Client: Which surface of the target, a GrpB family protein from Priestia, does this nanobody cover?

Consultant: A helical stretch near the end of the sequence and the loop after it, offering both aromatic and acidic side chains. All structures and binding outcomes here are computed, with nothing measured.

Client: The target sequence is: MLGLERGLVKLEPYNDKWSKLFDEERELLSSRLKELIIAIEHVGSTSIEGLFAKPIIDIAIGVSSLDVIIKLKEKVKALGYVEVPVSIEGKHVFARYNEKKITHFLHVMIYNQSLWIDQISFRDYLRSDPDAKIEY

The starting nanobody, numbered sequentially rather than by an antibody scheme, is: DVQLVESGGGVVQPGGSLRLSCVASGYTSRFLLMGWYRQAPGKEREKVAHIFIFGFKIYADSAKGRFTISRDESKNTVYLQMNSLRPEDTAAYYCRAVTRGLLISYWGQGTLVTVSS

A model of the two together, with the target as the first chain:
């Protein structure tokens, strides 16, 4: 089951369906956002096989510039995403809900800049190091 | 060229403390992670502690509660504070740094820690 009420912390064992649920959202986002996005990646703890995680799909979206984020904002609102305030410059976060439960987060940032590289590098490292997964 | 230089090793009695330092040079960006490994004679190298670019820390079970990893962001330097040392902590301690993006690992040459009565 996907989703977690805002403010609640509950970890679940890795669910094989999380990668499928990510793929479904990726297809929707790709079809609706098209040329606005350079890359879409499954990130966060649900992207790491075997890891206990909040049942929320975190998605990194890479765009070419901050101006693109403004255009993207209107389109993701139409898909049911609501912007969430964050204190990280250059990163915009949106949440999708199903009946008061957050099911997906979009993390929108400029492709291949520091925030993007850090996020992808962290995910890739955790996927490659079984000991790091256990400690995360 | 990236170089990692460890310091702070030495001989200490059981129950004592040491602080290891590792300074990275030749790299203009921040590493994804820096950390410490150790290798006792006849044993495989094992993880001791890692600190990630985000500040997240990972400790091996043998280090929890006794060792603290920290990083000086301005100097590309990582530290390992080792307290309540035991004879089984005797090993060569190696610094490791992993780059962002390509995940290239660099290793220091090691600093020796001996815990003996």

Round one is p.Leu33Phe/p.Ile53Val/p.Tyr59Asp/p.Arg100His. The binder's Leu33 rests on target Tyr125, Ile53 meets Asp118, and Tyr59 grazes Glu135. Arg100 hydrogen-bonds to Ser114, touches Ile117 and forms a salt bridge with Asp118. What does this set do to binding?

Consultant: It greatly impairs predicted binding, leaving no reliable pose. Histidine probably lacks the reach and charge to pair with Asp118, but any of the replacements could be responsible.

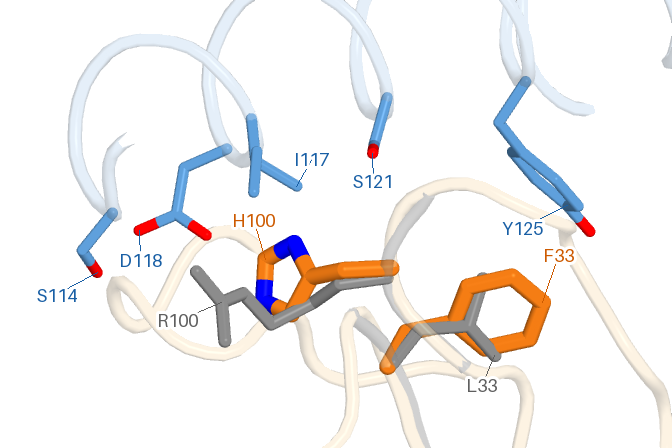
Replacements p.Arg100His and p.Leu33Phe are overlaid on the parent's pose near target Asp118 and Tyr125, with old side chains gray, new ones orange and target residues blue. In every panel, a dashed line is a polar contact in that particular model; some don't hold up in repeat predictions, and the text doesn't count them.

Client: The binder's Phe52, in CDR2, lies against target Phe122 and Tyr125. Is p.Phe52Tyr an improvement over the parent sequence?

Consultant: No, it's a predicted step backward, with no dependable placement. The added hydroxyl may be poorly accommodated in these surroundings, though there are no contacts to confirm that.

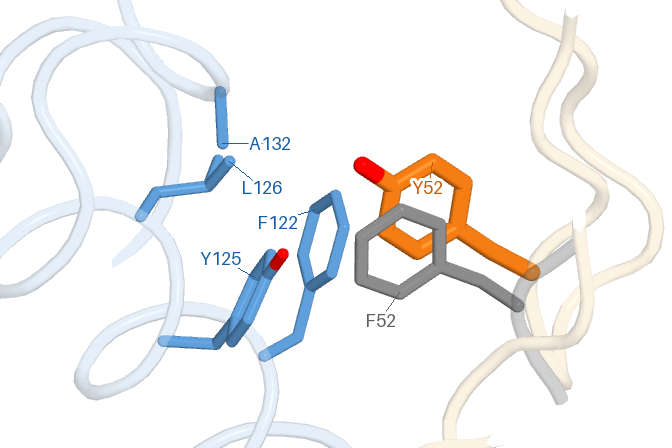
Replacement p.Phe52Tyr is shown with target Phe122, Tyr125 and Leu126.

Client: In CDR1, Leu32 touches target Ser121, Phe122 and Tyr125. Can p.Leu32Phe out-bind the parent sequence?

Consultant: No, it falls short in the predictions, and its position is uncertain. A rigid ring may be too bulky against this part of the helix.

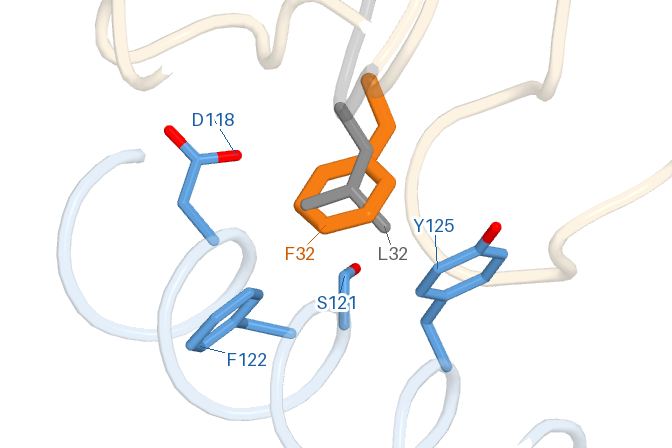
Replacement p.Leu32Phe is shown with target Ser121, Phe122 and Tyr125.

Client: Arg96, in CDR3, hydrogen-bonds to target Tyr125. Is p.Arg96Tyr predicted to strengthen or weaken binding?

Consultant: To weaken it, and no convincing complex emerges. Tyrosine can hydrogen-bond too, but presumably cannot stand in for a long, flexible, positive side chain.

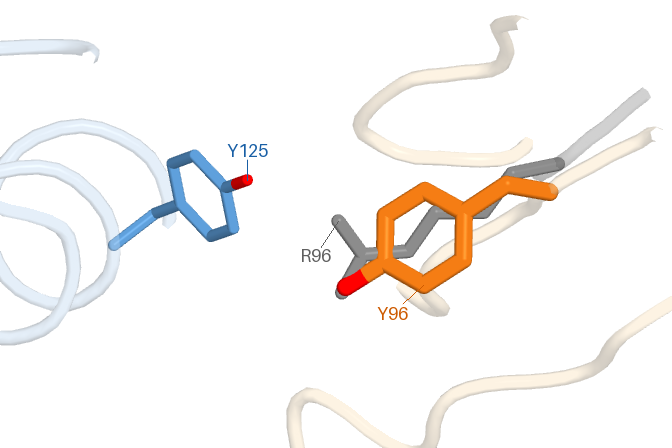
Replacement p.Arg96Tyr is shown with target Tyr125.

Client: Consider p.Leu33Trp/p.Phe54Arg/p.Arg96His/p.Arg100Tyr. The binder's Leu33 and Arg96 contact target Tyr125, Phe54 covers Asp118 and Phe122, and Arg100 pairs with Asp118. Can this be regarded as beneficial?

Consultant: No, it is predicted to be highly detrimental, with no trustworthy pose. Packing and polar contacts are disturbed together, so the blame cannot be divided.

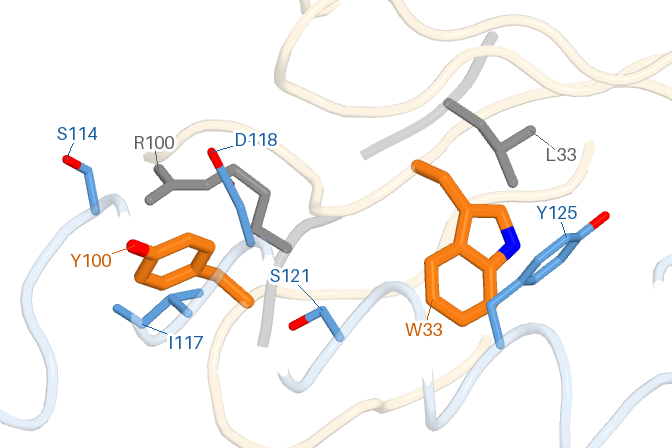
Replacements p.Arg100Tyr and p.Leu33Trp are shown with target Ser114, Asp118 and Tyr125.

Client: Ile58, in CDR2, lies against Ala132 and Glu135 of the target's loop. What does p.Ile58Glu do?

Consultant: It enhances predicted binding and joins the parent sequence. Glu58 hydrogen-bonds to the backbone of target Lys133 and touches Ile134. The binder's Asp61 gains a salt bridge with Lys133, Phe52 reaches Ile134, and Phe56 meets Phe122. This new fit apparently outweighs losing the bridge from binder Lys64 to Glu135 and placing a negative charge near target Asp129.

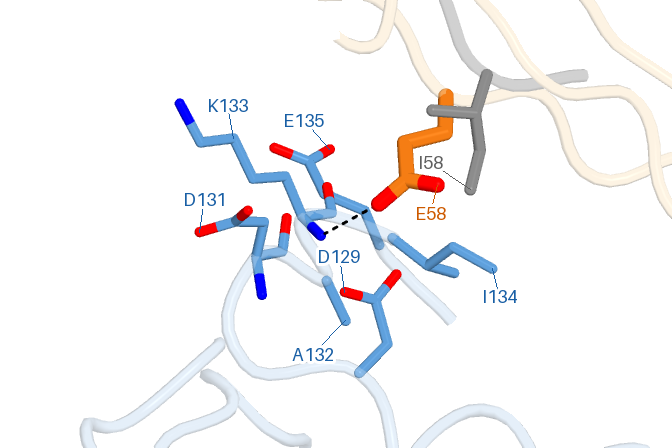
Replacement p.Ile58Glu is shown with target Asp129, Lys133, Ile134 and Glu135.

Client: The binder's Phe54 covers target Asp118 and Phe122. Is p.Phe54Ser an improvement?

Consultant: No, it's a large step backward in the predictions, which no longer settle on a pose. Serine is probably too small and polar to replace a ring lying against Phe122.

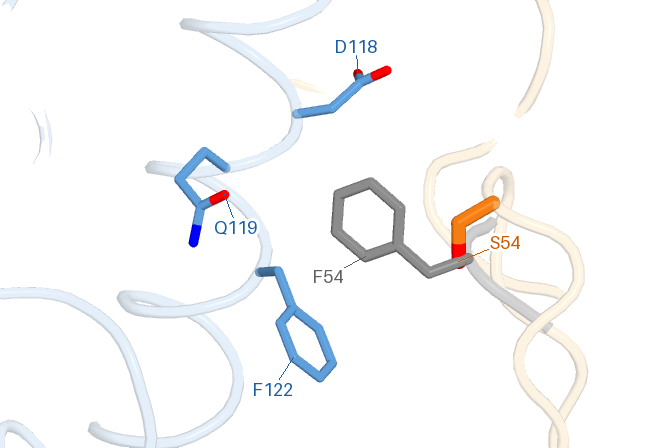
Replacement p.Phe54Ser is shown with target Asp118, Gln119 and Phe122.

Client: Gly101, in CDR3, makes a backbone hydrogen bond to target Ser121. Can p.Gly101Asn out-bind the parent sequence?

Consultant: No, it is predicted to fall short. The backbone bond survives, but asparagine adds no contact, and binder Leu103 comes away from Ser121, perhaps through a shift in the loop.

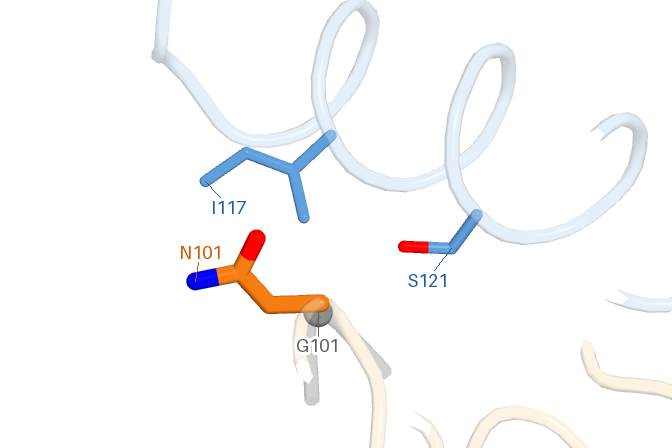
Replacement p.Gly101Asn is shown with target Ile117 and Ser121.

Client: At that same glycine, bonded to target Ser121, does p.Gly101Lys strengthen or weaken binding?

Consultant: Neither; predicted binding stays about the same, and glycine remains for now. Lysine also keeps the backbone bond and costs Leu103 its contact with Ser121, so the contacts don't explain why asparagine fares worse.

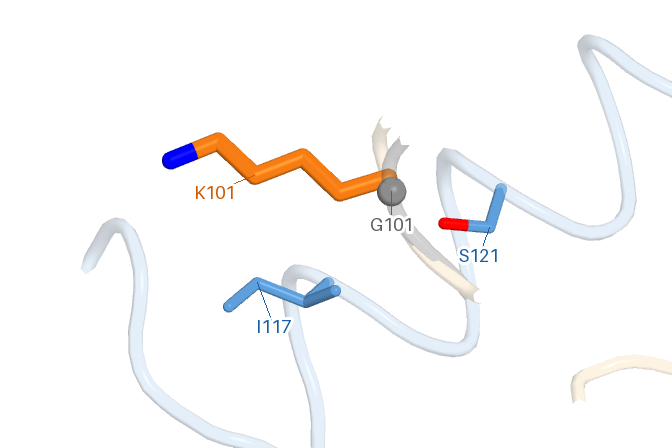
Replacement p.Gly101Lys is shown with target Ile117 and Ser121.

Client: With Glu58 present, the binder's Phe52 touches target Phe122, Tyr125 and Ile134. Can p.Phe52Tyr be regarded as beneficial here?

Consultant: Yes, it is predicted to be beneficial, and it is kept. Tyr52 retains those partners and adds Leu126. The same replacement loses in round two, so Glu58 seems to seat this region in a way that suits tyrosine. A rejected replacement can deserve another try once its surroundings change.

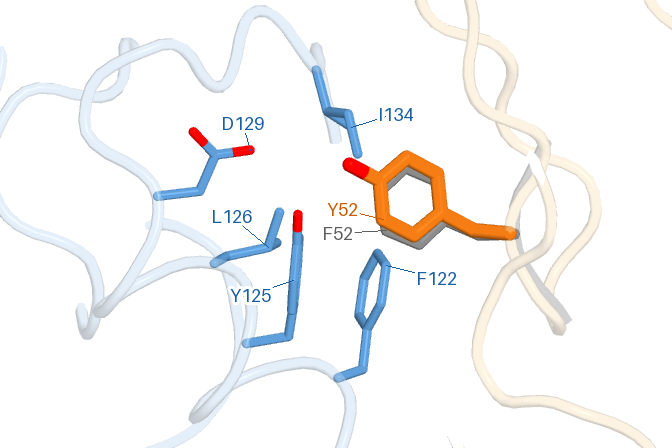
Replacement p.Phe52Tyr is shown with target Phe122, Tyr125, Leu126 and Ile134.

Client: The binder's Leu32 touches target Ser121, Phe122 and Tyr125, while Lys57 has no lasting contact. What does p.Leu32Ile/p.Lys57Arg do?

Consultant: It enhances predicted binding, and both replacements carry forward. Ile32 keeps Ser121 and Phe122 but leaves Tyr125, and Arg57 finds no consistent partner. The contacts don't account for the gain, and neither replacement can be credited alone.

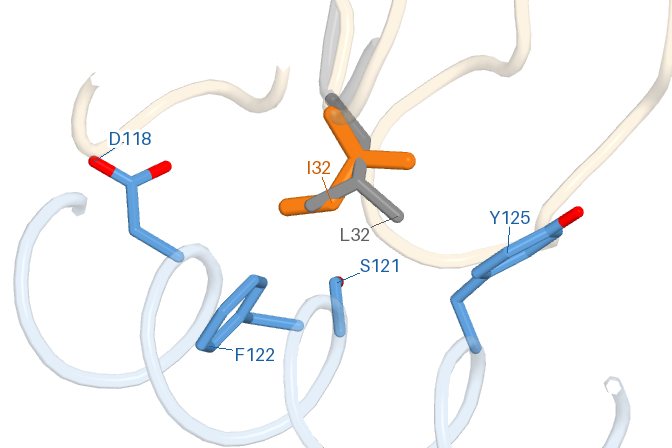
Replacement p.Leu32Ile is shown with target Ser121, Phe122 and Tyr125.

Client: Take p.Leu33Met/p.Tyr52Ser/p.Glu58Ser/p.Leu103Ile. The binder's Leu33 touches target Tyr125, Tyr52 spans Phe122, Tyr125, Leu126 and Ile134, Glu58 holds the loop around Lys133, and Leu103 meets Ser121, Asp124 and Tyr125. Is this an improvement?

Consultant: No, it's a major predicted step backward. Met33 and Ile103 keep their partners, but Ser52 retains only Phe122, and Ser58 merely brushes the loop. Binder Arg96 abandons Tyr125 and takes over the salt bridge to Asp129 from Lys47, while Phe56 loses Ile134. The serines are the likeliest culprits, removing hydrophobic coverage and the bond to Lys133, though neither is tested alone.

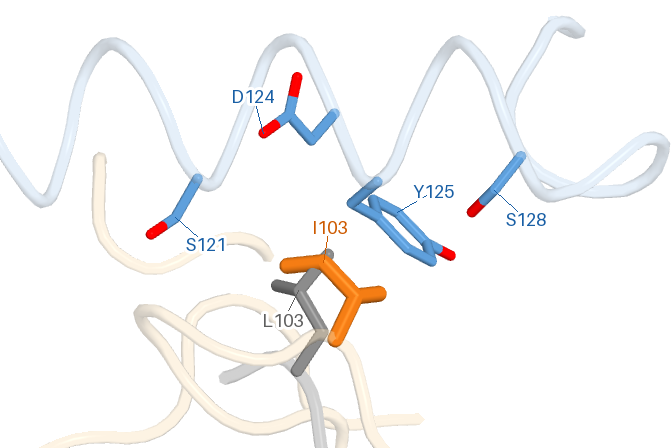
Replacement p.Leu103Ile is shown with target Ser121, Asp124 and Tyr125.

Client: The binder's Leu33 and Val98 touch target Tyr125, Tyr52 spans Phe122 to Ile134, and Phe54 covers Asp118, Gln119 and Phe122. Can p.Leu33Gly/p.Tyr52Arg/p.Phe54Val/p.Val98Phe out-bind the parent sequence?

Consultant: No, it is predicted to fall far short and cannot be placed reliably. Plausibly, it strips away too much packing while putting a charge among hydrophobic residues.

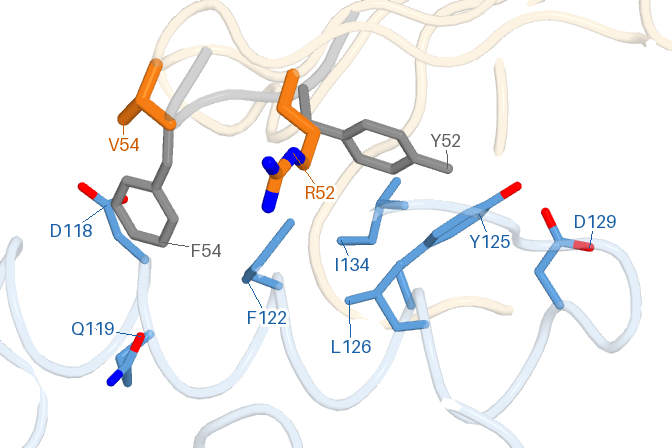
Replacements p.Tyr52Arg and p.Phe54Val are overlaid on the parent's pose near target Phe122, Tyr125 and Ile134.

Client: Now p.Ile53Val/p.Arg100Ser/p.Gly101Lys/p.Leu102Thr. The binder's Ile53 touches target Asp118, Arg100 engages Ser114, Ile117 and Asp118, Gly101 bonds to Ser121, and Leu102 has no regular partner. Does this strengthen or weaken binding?

Consultant: It is predicted to strengthen it, and the whole set is adopted. Ser100 gives up the salt bridge but hydrogen-bonds to Asp118 and Ser121. Lys101 keeps the backbone bond and lies against Ile117, Val53 adds Phe122, and Thr102 remains unengaged.

Elsewhere, binder Arg30 reaches Ser114, Ile32 meets Tyr125, and Phe54 gains Leu115. Phe56 loses Ile134, but Glu58 is no longer close to Asp129. A smaller residue at 100 may let its neighbors settle against the helix, though the credit belongs to the group.

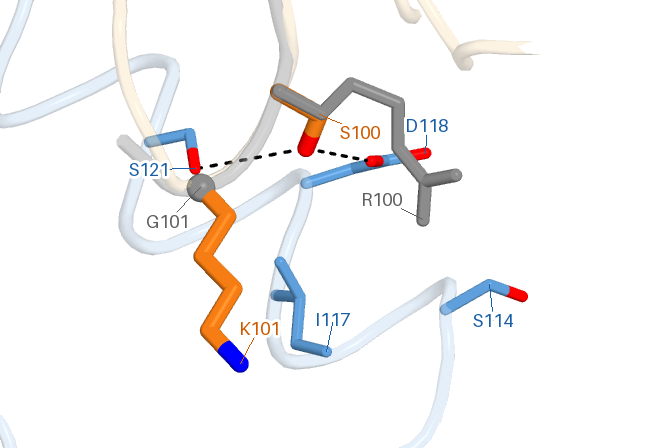
Replacements p.Arg100Ser and p.Gly101Lys are shown with target Ile117, Asp118 and Ser121.

Client: The binder's Phe54 now covers target Leu115, Asp118, Gln119 and Phe122. Glu58 bonds to Lys133, Arg96 to Tyr125, and Ser100 to Asp118 and Ser121. Can p.Phe54Tyr/p.Glu58Trp/p.Arg96Met/p.Ser100Tyr be regarded as beneficial?

Consultant: No, it is strongly detrimental in the predictions, with no credible pose. Swapping hydrogen-bonding side chains for bulky or nonpolar ones probably disrupts both ends of the site. This says little about Tyr54 alone.

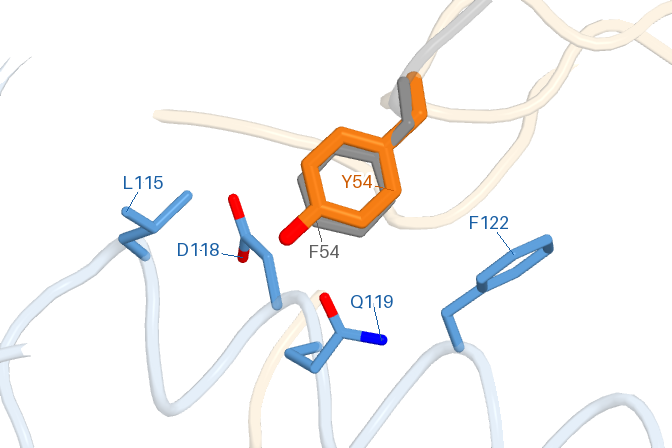
Replacement p.Phe54Tyr is overlaid on the parent's pose near target Leu115, Asp118, Gln119 and Phe122.

Client: The binder's Arg96 still hydrogen-bonds to target Tyr125. What does p.Arg96Lys do?

Consultant: It leaves predicted binding essentially unchanged, so arginine stays. Lys96 preserves the bond, and binder His50 gains contact with Tyr125, while Glu58 loses Ala132 and again approaches Asp129. Either long, positive hydrogen-bond donor seems to serve.

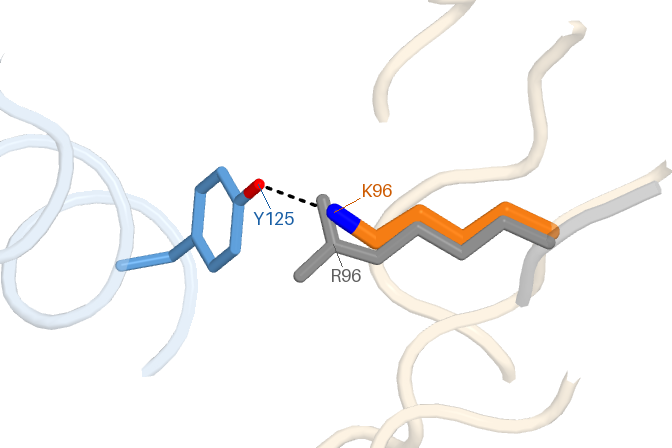
Replacement p.Arg96Lys is shown with target Tyr125.

Client: Which design is best overall?

Consultant: The one from round fourteen, predicted to bind far better than the start, with a confidently modelled interface. It carries p.Leu32Ile/p.Phe52Tyr/p.Ile53Val/p.Lys57Arg/p.Ile58Glu/p.Arg100Ser/p.Gly101Lys/p.Leu102Thr.

Its sequence is: DVQLVESGGGVVQPGGSLRLSCVASGYTSRFILMGWYRQAPGKEREKVAHIYVFGFREYADSAKGRFTISRDESKNTVYLQMNSLRPEDTAAYYCRAVTSKTLISYWGQGTLVTVSS

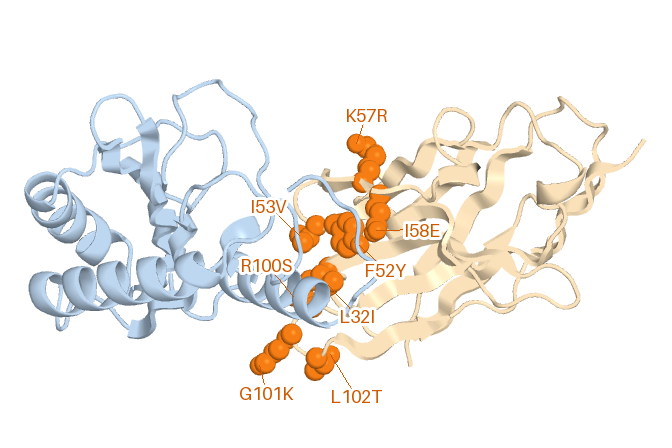
The whole final complex is shown with the target pale blue, the binder pale orange and side chains that differ from the start as orange spheres.

Client: What does this target want from a binder?

Consultant: The predictions favor hydrophobic coverage of target Phe122 and Tyr125. That comes from the binder's aromatic Tyr52, Phe54 and Phe56, with aliphatic residues at 32, 33, 53, 98 and 103. Tyrosine at 52 is favored only alongside Glu58, which grips the target's loop through the Lys133 backbone.

Polar contacts surround that core. Arginine or lysine at binder position 96 bonds to target Tyr125, while Ser100 and the backbone at 101 bond to Ser121, with Ser100 also reaching Asp118. Binder Arg30 and Lys47 form salt bridges with Asp118 and Asp129, respectively, though neither is varied.

The predictions disfavor serine at 54, phenylalanine at 32, tyrosine at 96 and asparagine at 101, each tested alone. Losing the ring at 52 or putting one at 100 also looks unfavorable, but that evidence comes only from combined replacements.